Side-chain substitutions in a nanobody against an ArnR1-like winged helix-turn-helix protein

The site on this ArnR1-like winged helix-turn-helix domain-containing protein, from a Candidatus Bathyarchaeota archaeon, posed a mixed chemical problem. Its helices presented leucines and aromatic rings, while the neighbouring loops offered charged groups and backbone carbonyls. A binder had to cover the nonpolar surface without leaving the polar groups short of partners. All structures and effects on binding described here were computed rather than measured.

Target sequence: MERPDLYVLARFLDTLYQNGKRMKKTNLQNRVGLNYPRFIEYLEWMVSHSFVQPETDEGGAELYSLSPTGH

Starting nanobody sequence: EVQLVESGGGLVQPGGSLRLSCTASGMISRILFMGWYRQAPGNQRELAATILSDGETLYADSVKGRFTISRDKNTVYLQMNSLKPEDTAVYYCHLFAYSSRGRLRYYWGQGTQVTVSS

This is the structural model for those sequences.
């Protein structure tokens, strides 16, 4: 992805913010309403630009959290 | 509260230049991205240029090589060179940021008119 749609980017980030700043990957996809290829493009872009960070819980489920605000 | 103050729009001949500025004032703790969208009559609002928190810049294809965005603290500047009639639009400053209260918000300026006409 070379150039994200900033409205879509804001929707991702606001969705995480409104849901405890941390969500399972599947819940995040359902809430933002993108098909899987587009959803993955945005996730990878956001990780590469430090907007979100990937996590794995004890059961191996993938989660994403908002990166720190820079405090 | 957070406010965006835009300046620098106006009338210019084709091939001319303008420089827009937008200052975010108020209780801002962290800017994630800031820049301009534009909207011509009858069109949807589209990205013109934005600068990200890591310093990376995003441009619409139609303005690459002619527009340059830069940031100094809470102010962004858009240098618009080689202006064309197709660049005629209202340019809206946009900001996606955390406030000092930790709220994540999208903010818009009032818009400034840029008119490129012979």
């Amino acid at each position: 992805m070379e150039r994200p749609d900033l409205y879509v980017l804001a929707r991702f980030l606001d969705t995480l913010y409104q849901n405890g700043k941390r969500m399972k990957k599947t819940n995040l996809q359902n809430r933002v309403g993108l098909n899987y290829p587009r959803f993955i493009e945005y996730l990878e872009w956001m990780v590469s630009h430090s907007f979100v960070q990937p996590e794995t819980d004890e059961g191996g489920a993938e989660l994403y959290s908002l990166s720190p605000t820079g405090h | 509260e957070v406010q965006l103050v835009e300046s620098g729009g106006g009338l210019v001949q084709p091939g001319g230049s303008l420089r827009l500025s937008c200052t975010a004032s108020g209780m801002i703790s962290r800017i994630l991205f800031m820049g301009w969208y534009r909207q011509a009559p009858g069109n949807q609002r589209e990205l013109a240029a934005t600068i990200l928190s890591d310093g990376e810049t995003l441009y619409a294809d139609s303005v690459k090589g002619r527009f340059t965005i830069s940031r100094d603290k809470n102010t962004v500047y858009l240098q618009m060179n080689s202006l064309k009639p197709e660049d005629t639009a209202v340019y809206y400053c946009h900001l996606f940021a955390y406030s000092s209260r930790g709220r994540l918000r999208y903010y818009w300026g009032q818009g400034t008119q840029v008119t490129v006409s012979s």

Residues were numbered sequentially along each chain, not by an antibody scheme. All substitutions were in the nanobody, and each trial was built on and compared with the current lead, initially the starting design.

Trial 1 introduced T50Y+L58M in CDR2, where T50 lay against target L6 and L58 against target P4. Predicted binding was weaker, and the starting design remained the current lead. The variant could not be placed reliably on the target. A tyrosine may have been too bulky for the space beside target L6, although the two substitutions were not tested separately.

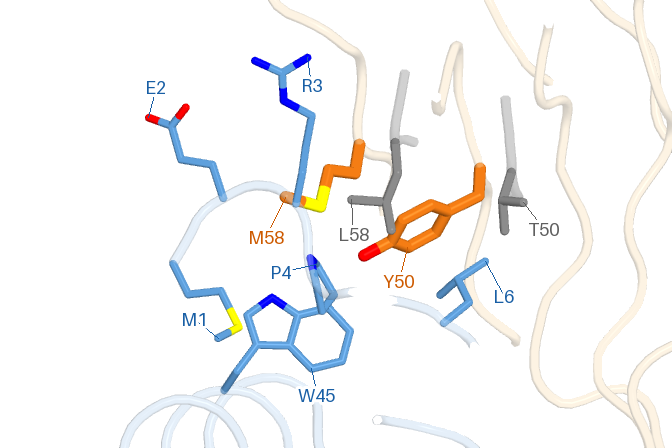
T50Y+L58M is shown near target R3, P4, L6 and W45, with old side chains in gray, new ones in orange and target residues in blue. The close-ups each come from a single predicted structure, whose polar contacts are dashed; the discussion ignores those that don't recur across predictions.

Trial 2 combined L32F+L52F+Y98F, one in each CDR. L32 only grazed target L13 and F51, L52 rested on target W45, and Y98 contacted target Y17 and T69. Predicted affinity increased greatly, and this variant became the current lead. F32 now sat firmly against target L13 and F51, F52 reached target L6 and L9 as well as W45, and F98 retained target Y17 but not T69. Nanobody R30 shifted its hydrogen bonding from the backbone of target P68 to that of S50 and S67, D54 met target H49, and L58 left target P4. Fuller coverage of the nonpolar surface probably helped, but this trial alone could not apportion the credit.

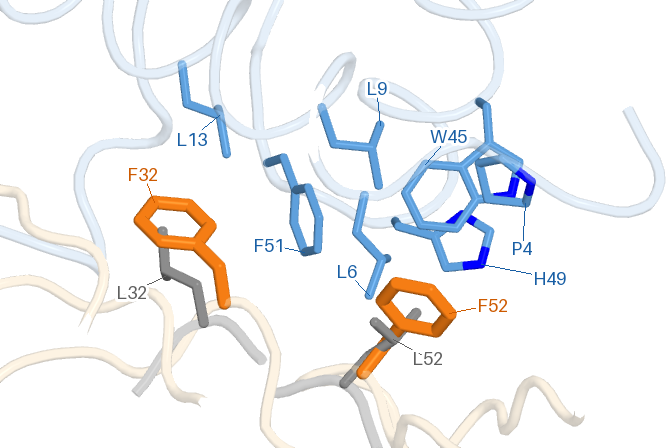
L32F and L52F are shown with target L6, L9, L13, W45 and F51.

Trial 3 tested F52M, replacing the CDR2 ring that spanned target L6, L9 and W45. The modelled interaction got weaker, so F52 was retained. Of those partners, methionine kept only W45, although nanobody L58 regained target P4. A slender, flexible chain probably filled this space less well than the ring.

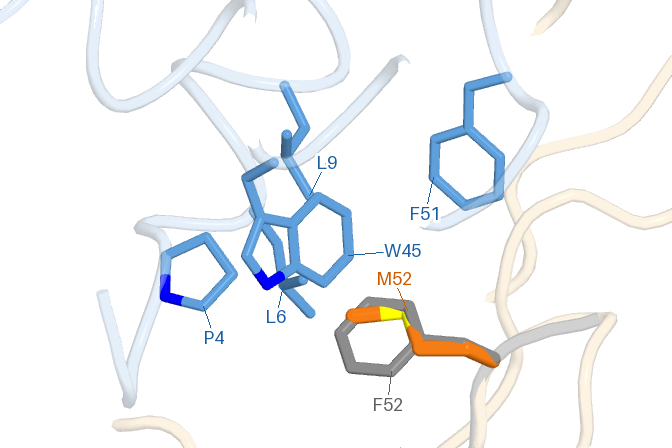
F52M is shown with target L6, L9 and W45.

In trial 4, F33P+S53G replaced a CDR1 phenylalanine lying on target L6 and L9 and a CDR2 serine at the edge of target F51. The pair was predicted to diminish binding sharply and was discarded. No dependable bound arrangement emerged. Proline removed an aromatic contact and restricted the backbone, whereas glycine loosened it, so either could have been responsible.

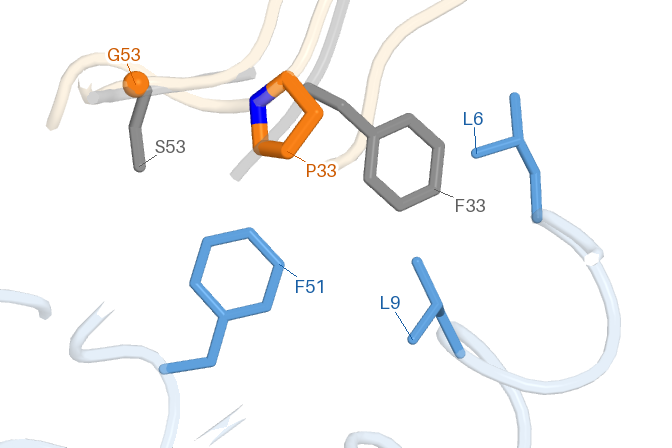
F33P+S53G is laid onto the earlier design's pose beside target L6, L9 and F51.

Trial 5 made S53D alone, at the serine that lightly brushed target F51. Predicted binding was much weaker, and the current lead was unchanged. The variant's placement was uncertain, and the serine's slight contact did little to explain so large a loss. A carboxylate may have been costly to strip of water beside a nonpolar ring, or the serine may have supported the shape of CDR2.

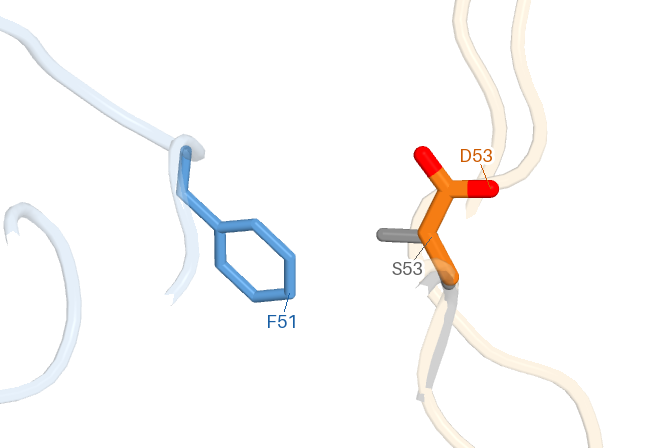
S53D is laid onto the earlier design's pose next to target F51.

Trial 6 applied F32L, restoring the original residue where phenylalanine contacted target L13 and F51. Predicted affinity decreased steeply, so F32 stayed. The leucine variant had no well-defined position on the target. This single reversion suggested that F32 supplied much of the gain in trial 2, probably because its broad ring bridged two target side chains that leucine had scarcely reached.

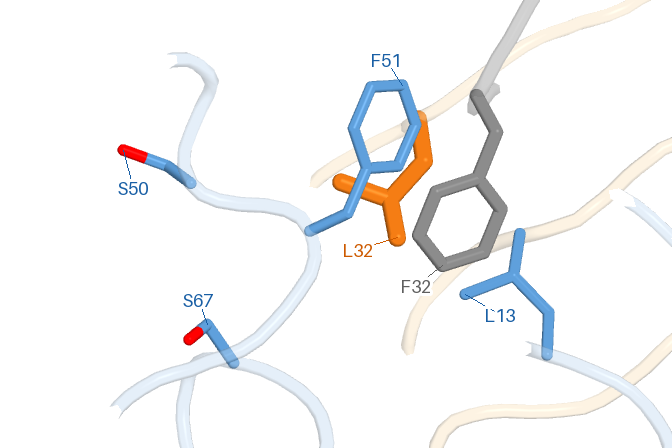
F32L is shown with target L13 and F51.

Trial 7 introduced E56D in CDR2, shortening a glutamate that both lay against target H49 and hydrogen-bonded to it. The substitution was predicted to boost binding and was carried into the current lead. Aspartate kept the hydrogen bond while giving up the accompanying side-chain packing. With one less rotatable bond, it may have paid a smaller price for being held beside the histidine.

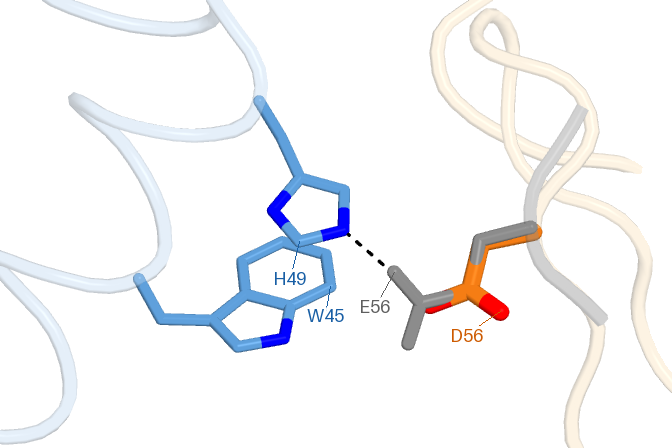
E56D is shown with target W45 and H49.

Trial 8 examined L104M in CDR3, where leucine nestled against target L13 and Y17. Here predicted binding was weaker, and leucine was kept. Methionine retained both partners and also reached target D14, while nanobody L47 gained target L6 and W108 lost target Y7. The extra reach may have been worth little, since it brought a nonpolar chain to a charged residue and came with the loss of an aromatic contact.

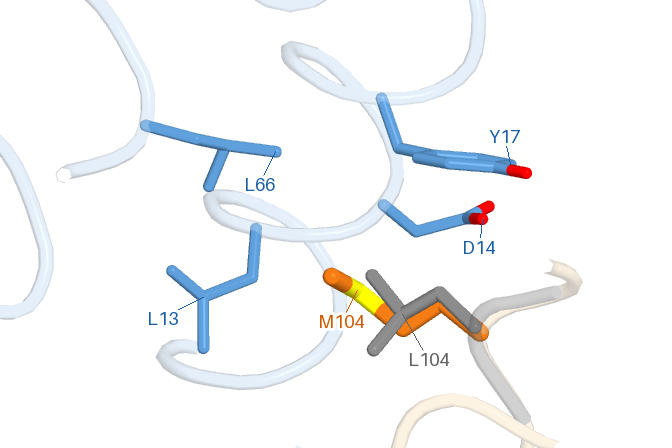
L104M is shown with target L13, D14 and Y17.

Trial 9 paired R30Y+R103L. In CDR1, R30 hydrogen-bonded to the backbone of target S50 and S67 and touched T69, while R103 in CDR3 only skimmed target Y17. The modelled interaction got stronger, and both substitutions entered the current lead. Y30 lay against target P68, and L103 remained marginal to target Y17. Nanobody F32 also gained target P68, and F98 gained P68 and T69. Aromatic rings gathering around the proline plausibly outweighed the lost hydrogen bonds, although a contribution from R103L could not be excluded.

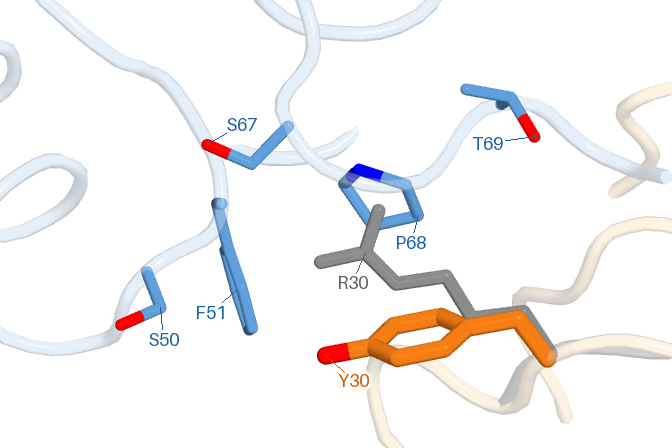
R30Y is shown with target S50, S67, P68 and T69.

Trial 10 made S53Y+F96N. S53 sat at the fringe of target H49 and F51, and F96 in CDR3 covered target A10 and L13. A large decrease in predicted affinity followed, and neither substitution was kept. The complex could not be modelled with confidence. Asparagine would have put a polar amide on a nonpolar helix face, and tyrosine may have crowded the space that serine occupied.

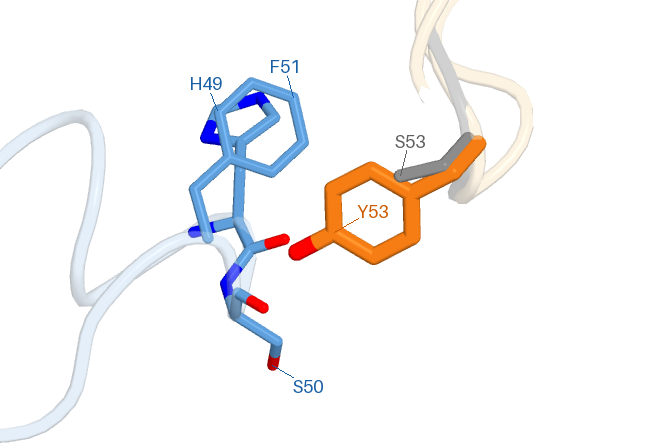
S53Y is laid onto the earlier design's pose near target H49, S50 and F51.

Trial 11 combined F33G+S99Y+Y106I. F33 contacted target L6 and L9, and in CDR3, S99 just reached target G70 while Y106 rested on target Y7 and A10. Together they were predicted to diminish binding greatly, leaving the current lead in place. No reliable binding geometry was found. Removing two rings from the same target helix was a likely cause, though the added bulk at position 99 may also have mattered.

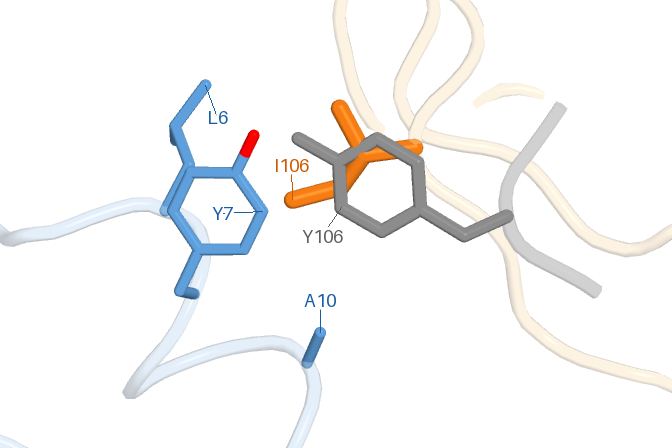
Y106I is shown with target L6, Y7 and A10.

Trial 12 tested D56Q+F98Y+L104F. D56 hydrogen-bonded to target H49, F98 lay across target Y17, P68, T69 and G70, and L104 contacted target L13 and Y17. Predicted binding was far weaker, and the set was dropped. How this variant would sit on the target was unresolved. Loss of the short acid, or crowding by a ring at position 104, might have accounted for the result, but no substitution was isolated.

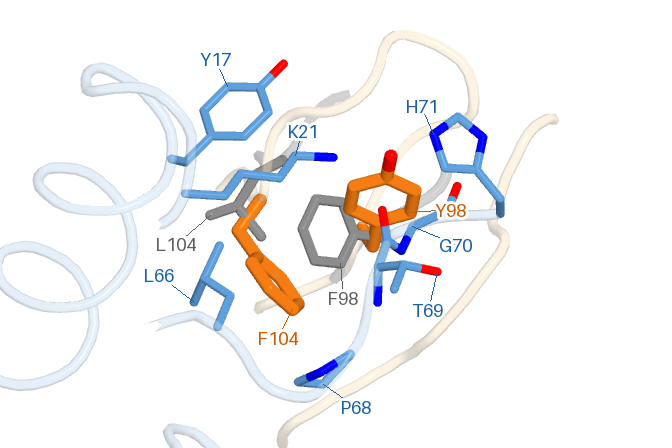
F98Y and L104F are laid onto the earlier design's pose near target Y17, P68, T69 and G70.

In trial 13, Y30L+F32G+L103Y altered the tyrosine on target P68, the phenylalanine on target L13, F51 and P68, and the leucine bordering target Y17. The modelled interaction got much weaker, and the current lead stood. The variant lacked a trustworthy placement. Given trial 6, losing the ring at position 32 could have been sufficient, so little could be inferred about the other two substitutions.

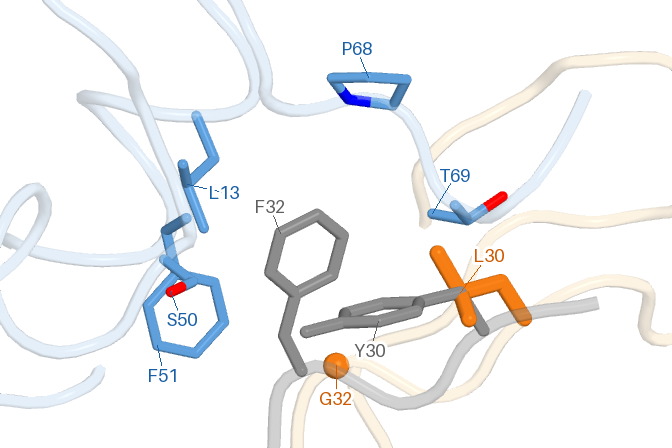
Y30L and F32G are shown with target L13, F51 and P68.

Trial 14 returned two positions to their starting residues with F52L+F98Y. F52 then contacted target L6 and W45, and F98 touched target Y17, P68, T69 and G70. Predicted affinity was essentially unchanged, and the current lead was retained. L52 contacted target W45 and H49, while Y98 kept the phenylalanine's partners and added a hydrogen bond to the backbone of target P68. Nanobody D54 lost target H49, and both L58 and the like-charged K64 moved away from target R3. Gains and losses may have cancelled. The result also suggested that F98Y was not the main problem in trial 12.

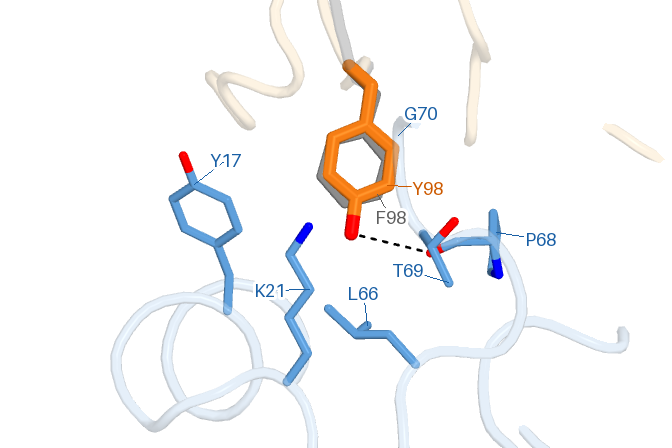
F98Y is shown with target Y17, P68, T69 and G70.

Trial 15 introduced S53E+S99D at serines that made only glancing contact, the first with target H49 and F51 and the second with target G70. Predicted binding was much weaker, so both serines stayed. Neither acid found a stable partner. Nanobody F32 and F98 lost target P68, and D54 lost target H49. Unpaired charges at the rim may have displaced the neighbouring loops, although every replacement of S53, charged or not, had accompanied a large predicted loss.

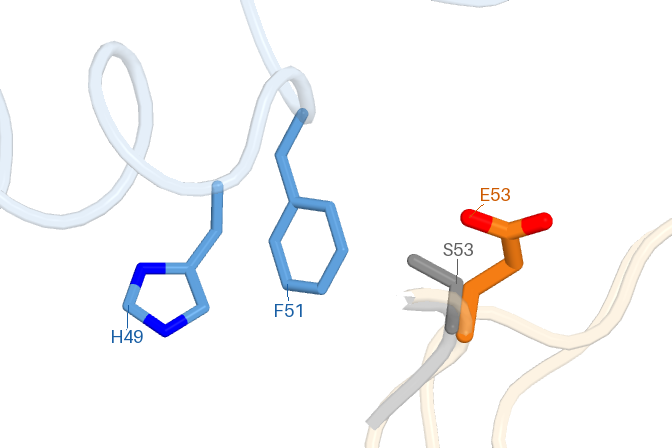
S53E is shown with target H49 and F51.

Trial 16 made S29V+S100V. S29 in CDR1 lightly touched target G70 and H71, and S100 in CDR3 brushed target G70. Predicted affinity decreased markedly, and the pair was not adopted. Neither valine held a consistent contact. Nanobody L47 gained target L6 and F98 gained target H71, but F32 lost target P68, and F98 lost P68 and T69. The branched side chains may have altered the loop conformations enough to loosen the packing around the proline.

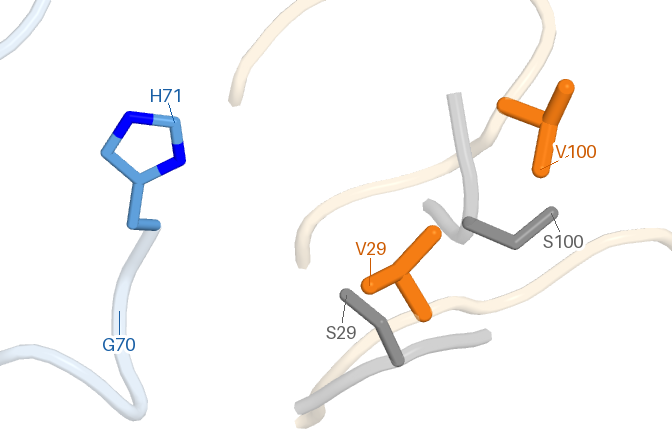
S29V+S100V is shown with target G70 and H71.

The best design overall was that of trial 9, carrying R30Y+L32F+L52F+E56D+Y98F+R103L. Its interface was modelled with confidence, and its predicted binding was far stronger than that of the starting nanobody.

Final nanobody sequence: EVQLVESGGGLVQPGGSLRLSCTASGMISYIFFMGWYRQAPGNQRELAATIFSDGDTLYADSVKGRFTISRDKNTVYLQMNSLKPEDTAVYYCHLFAFSSRGLLRYYWGQGTQVTVSS

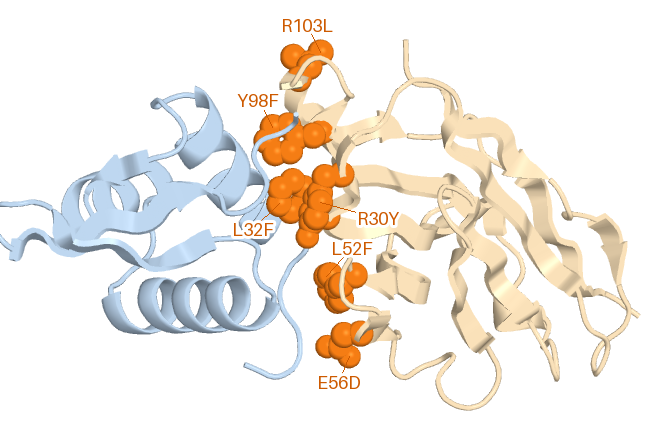
The whole final complex is shown with the target in pale blue, the nanobody in pale orange and the side chains that differ from the start as orange spheres.

The predictions favored broad, largely aromatic coverage of the target's nonpolar surface. The clearest preference was for phenylalanine at nanobody position 32, against target L13, F51 and P68, with Y30 and F98 also surrounding the proline. Nanobody F33, Y37, F96, Y106 and W108 covered the helix bearing target L6, Y7, L9, A10 and L13, though none was tested alone. Phenylalanine was preferred to methionine at position 52, and leucine to methionine at position 104, while L52 and Y98 were tolerated together.

Among polar contacts, the predictions favored aspartate over glutamate at position 56, facing target H49. The final model also retained a salt bridge from nanobody D61 to target R3, and backbone hydrogen bonds from Y59 to target R3 and from G102 to target Y17 and G70, none of which was varied. The predictions argued against removing the interface rings wholesale and against an acid at position 53. Less certainly, since these substitutions came in combinations, they disfavored bulk at position 50 and replacement of the rim serines at positions 29, 99 and 100.